Researcher: The target is ribosomal RNA small subunit methyltransferase G, from unclassified Gammaproteobacteria: MTLSDSVSTGLQALAQLPALQNYPCQHHAEDFERYLQLLQQWNRTFNLTAIRDAEDQVIRHLLDSLVLLPYLEADRIADVGTGAGLPGIPLAIADPRRQWSLIDSNTKKTRFVTQVKLDLNLHQVTVIHDRVETLSTGPFDQIICRAFKPLDQLVDSLSHLLSADGVILAMIGKPPDREAEAKLSQQGTIALIPLTVPGLNATRFLLTIKPKSRAAGV

The starting minibinder is: MYSEAFEEIIKWVLSRVRPAREDPTIEGREVTIRDPFGNVLQVPLNREREEEVERRLREFARRAQ

A model of the two together, with the target as the first chain:
């Protein structure tokens, strides 16, 4: 099956999900294909992803990213630890009216993501090559992260980048363990959302974390 | 019936309900579950029996399909 056929089949499966029916990703098929082609080309030299098979990349990179579309609510969104641009590039392609900051500390990964931005003419994307701990950019109303840090460290690591009502959107494969859940619940309000990724033989969840507002000067 | 992710959520919530009855520091705590359509289920950990909580979760999951 060609990459084009795999992308088309995957996007058709995505459109069958009731939550995704208002997000017609099919118009962006050429951009998704180009992104995956660039990823395959660069991966030969820089090992940006362990997933080599085109059909698996559609499922585990493209569709696994796009299932987040219904949960995007902010004008300014950060993808922290974006890596090869996941989930940020697929989301920015599908939802170009938002402003996307794709953040990673790894030079080779940010060079790749910058090339994708230029090749696909993604004006809505800003690539930030820096460590989150030292960043002063933002604030962001939503921060997305996938495999960035242990869950119990996310608020401590990211709260300085969040707006007062900001929310962390953490993509995870299993519900938080009891210790992480307890710590996060003390730091703010959490909610767990099941995600369905067509063709994926594993579970996915979105954990939302809204940290408590910082008390004024006390 | 339900996706595997919803079954994991049910197991996760029920694993929280049982200890909450015996630990006063958990009293008044709740778990929040959301679906992709914006529906929210809030489960107070110390108010209902396990089987009643499970029934509410399964009904919520059924509507999310």
């Amino acid at each position: 099956m060609t990459l084009s056929d795999s992308v088309s089949t995957g996007l058709q499966a995505l459109a069958q999900l009731p939550a995704l029916q208002n997000y017609p990703c099919q118009h962006h098929a050429e951009d998704f294909e180009r992104y995956l082609q660039l990823l395959q080309q660069w991966n030969r030299t820089f090992n940006l992803t362990a997933i080599r098979d085109a059909e698996d990349q559609v499922i585990r990179h493209l569709l696994d990213s796009l299932v987040l579309l219904p949960y995007l609510e902010a004008d300014r969104i950060a993808d922290v630890g974006t890596g090869a641009g996941l989930p940020g590039i697929p989301l920015a392609i599908a939802d170009p009216r938002r402003q996307w900051s794709l953040i990673d500390s790894n030079t080779k990964k940010t060079r790749f993501v910058t090339q994708v931005k230029l090749d696909l003419n993604l004006h809505q994307v800003t690539v930030i090559h820096d460590r989150v701990e030292t960043l002063s950019t933002g604030p962001f109303d939503q921060i997305i992260c996938r495999a960035f840090k242990p869950l119990d460290q996310l608020v401590d690591s990211l709260s300085h980048l969040l707006s007062a009502d900001g929310v962390i959107l953490a993509m995870i494969g299993k519900p938080p363990d009891r210790e992480a859940e307890a710590k996060l619940s003390q730091q703010g309000t959490i909610a767990l959302i099941p995600l369905t990724v067509p063709g994926l033989n594993a579970t996915r969840f979105l954990l939302t974390i809204k940290p408590k507002s910082r008390a004024a000067g006390v | 019936m339900y996706s595997e992710a919803f079954e994991e959520i049910i197991k996760w919530v029920l694993s929280r309900v049982r200890p909450a009855r015996e630990d006063p520091t958990i009293e008044g705590r709740e778990v929040t579950i959301r679906d992709p359509f914006g529906n929210v289920l809030q489960v107070p950990l110390n108010r209902e029996r396990e089987e009643e909580v499970e029934r509410r979760l399964r009904e919520f999951a059924r509507r999310a399909q």

Modeller: All the structures and binding effects we discuss are computed, and none is a measurement.

Researcher: What does R16->L do in the binder's first helix?

Modeller: Predicted affinity rises, making this the running best. Arginine forms a salt bridge with target E181, while leucine lies against both E181 and R178. It may suit the carbon stretches of those side chains while removing a positive charge near R178.

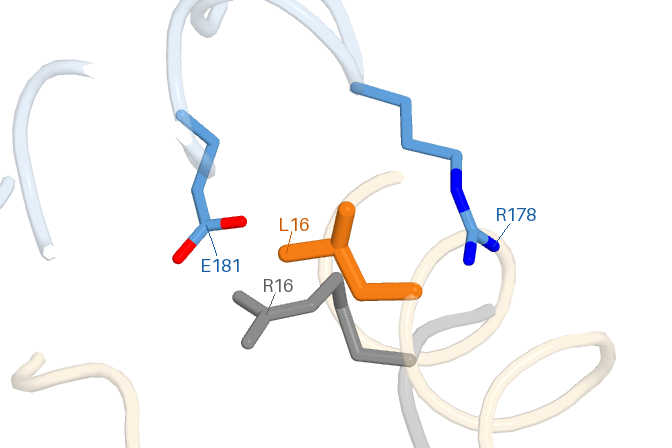
R16->L beside target R178 and E181, with the old side chain gray, the new one orange and target residues blue. Each close-up shows one of several predicted models, with close polar atoms joined by dashes; the discussion ignores those that don't recur across predictions.

Researcher: And L16->H at the same position?

Modeller: Predicted binding is weaker, so leucine stays. Histidine still meets target E181 but loses R178, and binder V31 loses E181. A polar ring probably fits here less well than an aliphatic side chain.

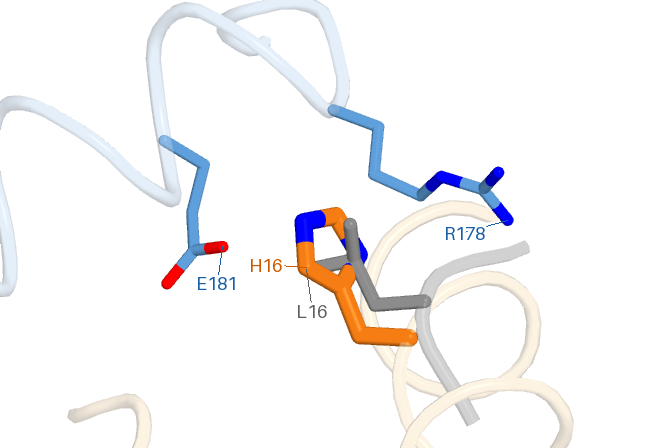
L16->H with target R178 and E181.

Researcher: What about A5->N/I9->F, also in that helix?

Modeller: The calculation heavily disfavors the pair, and it is dropped. Binder A5 and I9 sit against target P194 and F205, with I9 also reaching L192, but the variant cannot be placed reliably. Larger side chains may crowd this hydrophobic patch, though neither change can be singled out.

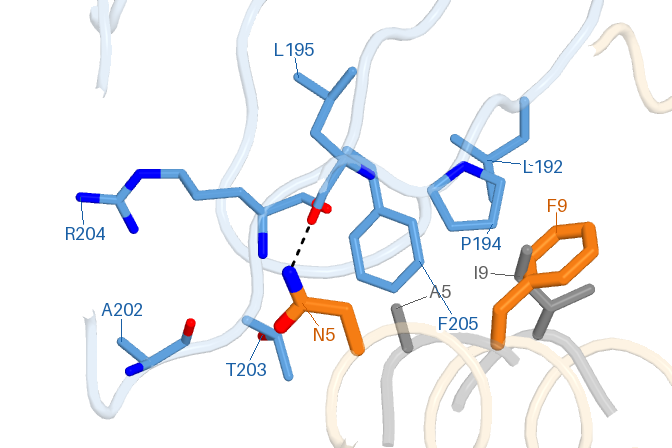
A5->N/I9->F with target residues including L192, P194 and F205.

Researcher: How does T32->V fare, in the binder's first strand?

Modeller: Predicted affinity falls, and threonine is retained. Both residues touch target A191 and make a backbone hydrogen bond with L192. Valine has a methyl in place of the hydroxyl, but the contacts don't reveal why that matters.

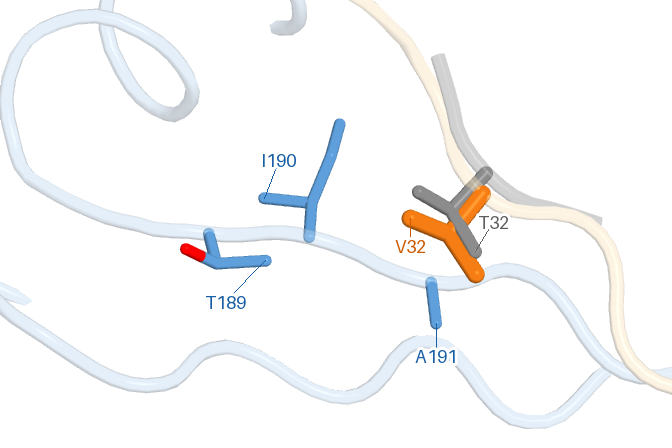
T32->V with target T189, I190 and A191.

Researcher: What happens with P36->Q, in the loop after that strand?

Modeller: It is predicted to be helpful and joins the running best. Proline only grazes target A19, Y71 and P194, whereas glutamine rests against target P18. Its longer reach or a freer backbone may outweigh the loss of binder V31's contact with target E181.

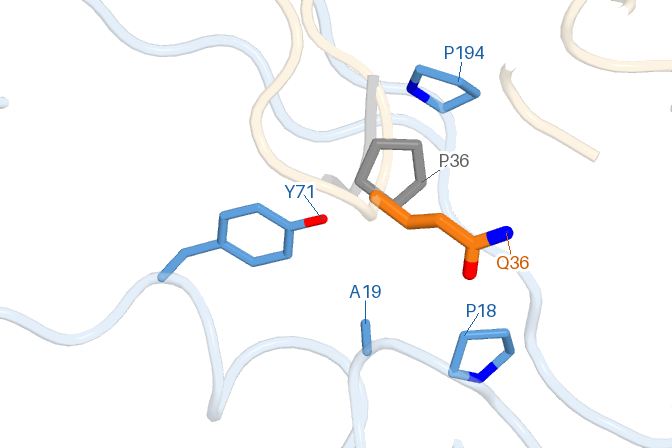
P36->Q with target P18, A19, Y71 and P194.

Researcher: What does A5->E do in the first helix?

Modeller: Predicted binding is about the same, so alanine stays. Glutamate keeps alanine's contacts with target T203 and F205, adds P194, and hydrogen-bonds to the backbone of R204. The cost of partly burying a charge may cancel those gains.

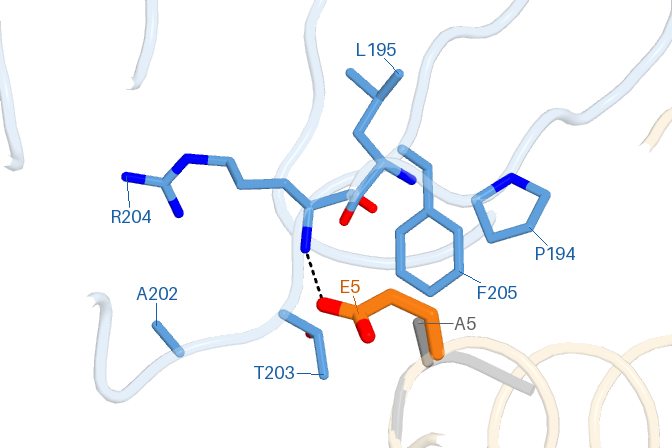
A5->E with target residues including P194, T203, R204 and F205.

Researcher: And D23->E/D35->S, in a loop and the first strand?

Modeller: The pair is disfavored by the calculation and set aside. Binder D23 has no lasting target contact, while E23 forms a salt bridge with target R178. Position 35 skims target Y71 either way, and binder E8 loses target P175. A new salt bridge does not guarantee a better design.

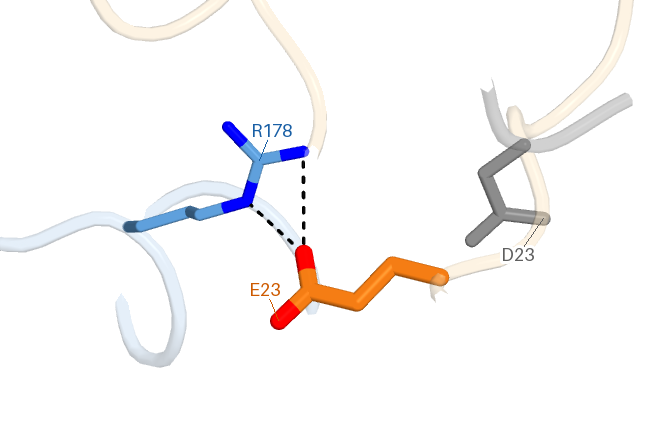
D23->E with target R178, the old binder laid onto the new pose.

Researcher: What about I26->P/Q36->E, both in loops?

Modeller: Predicted affinity falls sharply, so neither is kept. Binder I26 has no consistent target contact and Q36 touches target P18, but the variant has no trustworthy placement. Proline could distort its loop, or the new charge could be unwelcome near P18; the two cannot be separated.

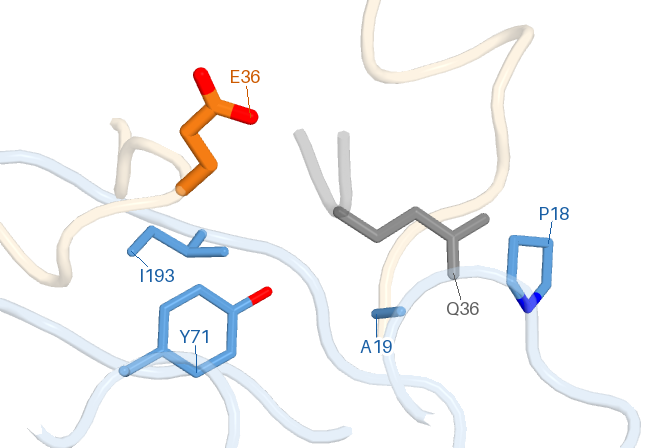
Q36->E with target P18, A19, Y71 and I193, the variant laid onto the earlier design's pose.

Researcher: How does P19->A/R34->I fare, in the first helix and first strand?

Modeller: Predicted binding is stronger, and both enter the running best. Binder A19 settles against target R178, which proline only brushes. Isoleucine keeps arginine's contacts with target A191 and I193 and its backbone hydrogen bond with L192, while binder M1 gains target T203. Alanine generally suits helices, and isoleucine suits strands and nonpolar neighbors, so either change could be responsible.

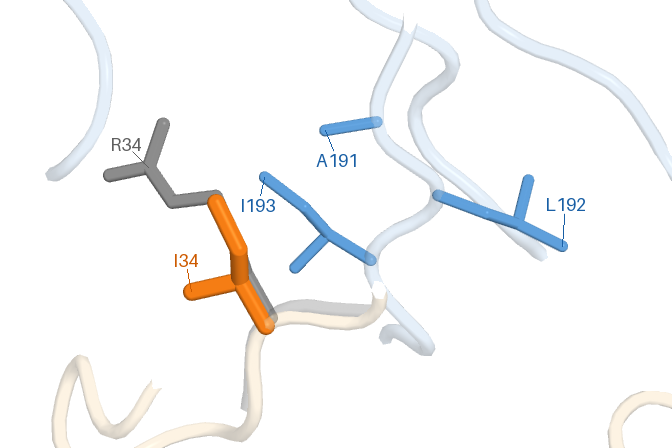
R34->I with target A191, L192 and I193.

Researcher: What does F6->M/E8->A do in the first helix?

Modeller: Together they are predicted to be harmful and are discarded. Position 6 still touches target P194, and position 8 still touches P175 and F205. Binder A5 gains target P194, but binder M1 loses target N201, A202 and T203. The helix may sit differently, though I can't say which change would cause that.

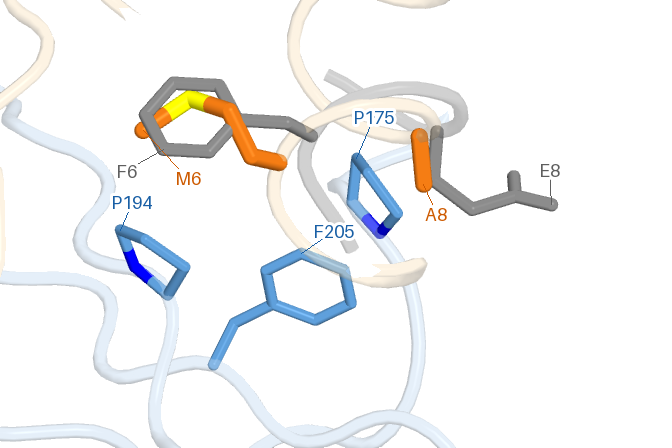
F6->M/E8->A with target P175, P194 and F205.

Researcher: And I33->V, in the first strand?

Modeller: Predicted binding is far weaker, so isoleucine remains. Either residue only brushes target L192, yet binder M1 loses target T203 and binder L16 loses target R178. Isoleucine's extra carbon may support the binder's own core and hold the helix in position.

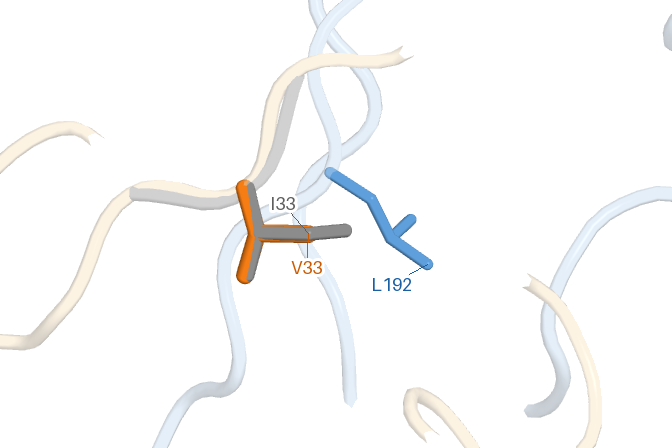
I33->V with target L192.

Researcher: What happens with the loop change D23->E alone?

Modeller: It is predicted to be harmless but brings no gain, so it isn't adopted. Neither residue holds a target contact, and the salt bridge with target R178 does not reappear. That casts suspicion on D35->S in the earlier pair, although the running best has changed since.

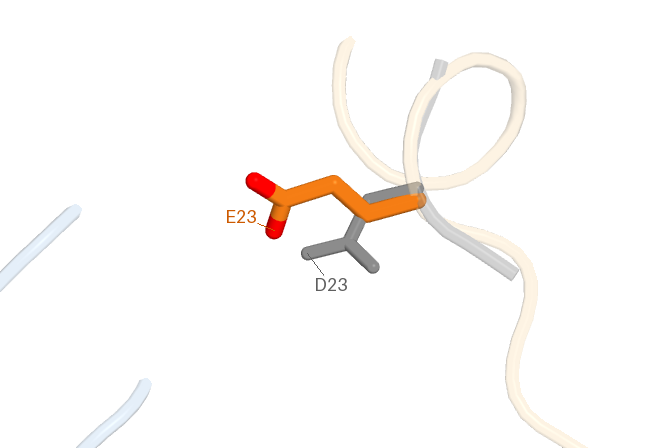
D23->E, with no target residue close enough to be drawn.

Researcher: What about E4->P, near the start of the first helix?

Modeller: The calculation disfavors it, and glutamate stays. Both residues lightly touch target T203. Binder A5 gains target P194, while binder M1 loses target N201, A202 and T203. Proline restricts the backbone and may redirect the start of the chain.

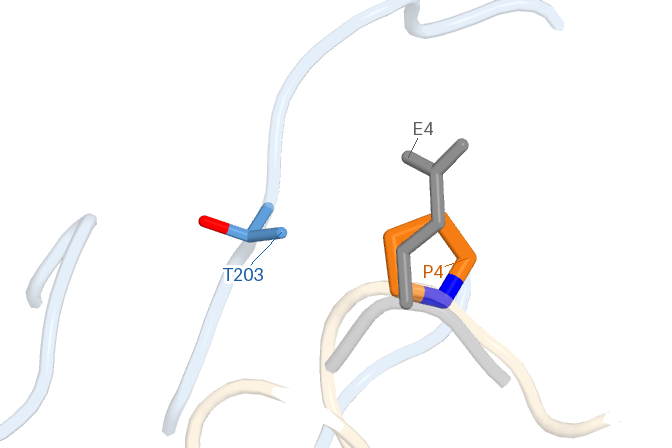
E4->P with target T203.

Researcher: How does I9->A fare in that helix?

Modeller: Predicted affinity is essentially unchanged, and the running best keeps isoleucine. Alanine only skims target L192, P194 and F205, which isoleucine lies against. Binder I33 now meets L192 and P194, and binder A5 meets P194, perhaps compensating. Binder M1 again loses target N201 through T203, so that loss alone need not be costly.

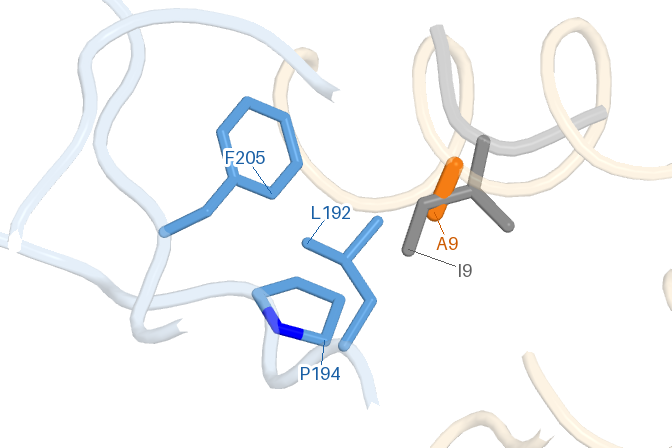
I9->A with target L192, P194 and F205.

Researcher: And A5->E/R49->G, in the first helix and a loop?

Modeller: Predicted affinity falls, and the pair is not kept. The binder adopts a different pose, with position 5 leaving target T203 and F205 to graze K212 and S213. Position 49 has no persistent target contact either way. Since A5->E alone is neutral in an earlier design, glycine may be loosening the binder's fold, but that is uncertain.

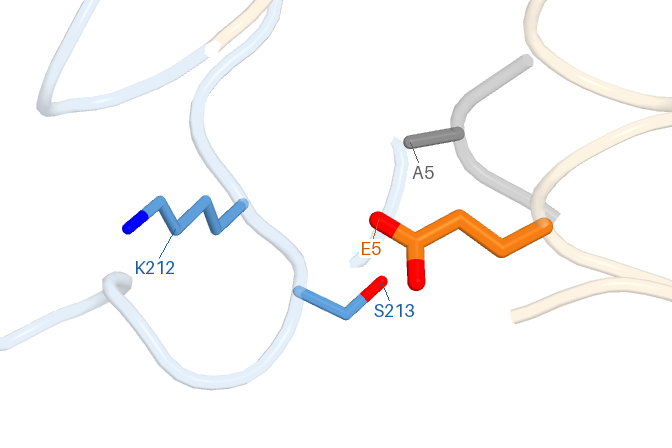
A5->E with target K212 and S213, the old binder laid onto the new pose.

Researcher: Which design is best overall?

Modeller: The one carrying R16->L/P19->A/R34->I/P36->Q, with much stronger predicted binding than the start and a confidently modelled interface: MYSEAFEEIIKWVLSLVRAAREDPTIEGREVTIIDQFGNVLQVPLNREREEEVERRLREFARRAQ

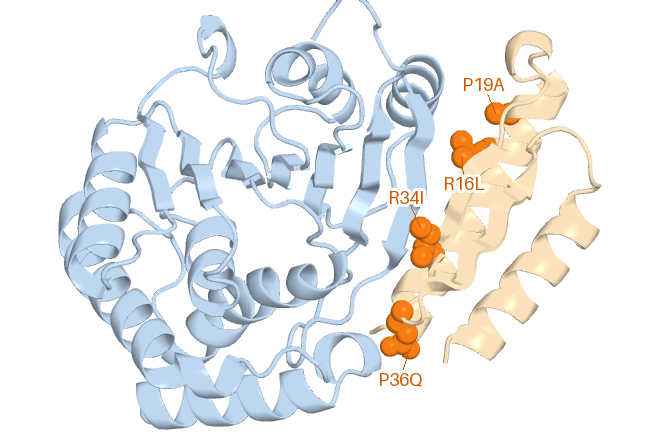
The whole final complex, with the target pale blue, the binder pale orange and side chains that differ from the start as orange spheres.

Researcher: What does this target want from a binder?

Modeller: The predictions favor a strand and a helix sharing a largely nonpolar surface. Binder T32 and I34 make backbone hydrogen bonds with target L192, with threonine preferred over valine at 32. Along the helix, binder A5, F6 and I9 cover the patch formed by target L192, P194 and F205, and position 9 tolerates a smaller side chain. Binder W12, never varied, lies against target P175, P176, E181 and L192 and hydrogen-bonds to the P176 backbone.

Near target R178, the predictions favor leucine at binder position 16, while binder R29 supplies a salt bridge to target E181. Alanine at 19 and isoleucine at 34 are favored as a pair. Glutamine is preferred over proline at 36, where it joins binder F37 against target P18.

They argue against shortening binder I33, putting proline at 4 or histidine at 16, and enlarging 5 and 9 together. Extra polar contacts alone bring no predicted gain here, and residues that scarcely meet the target can still matter, probably by maintaining the binder's shape.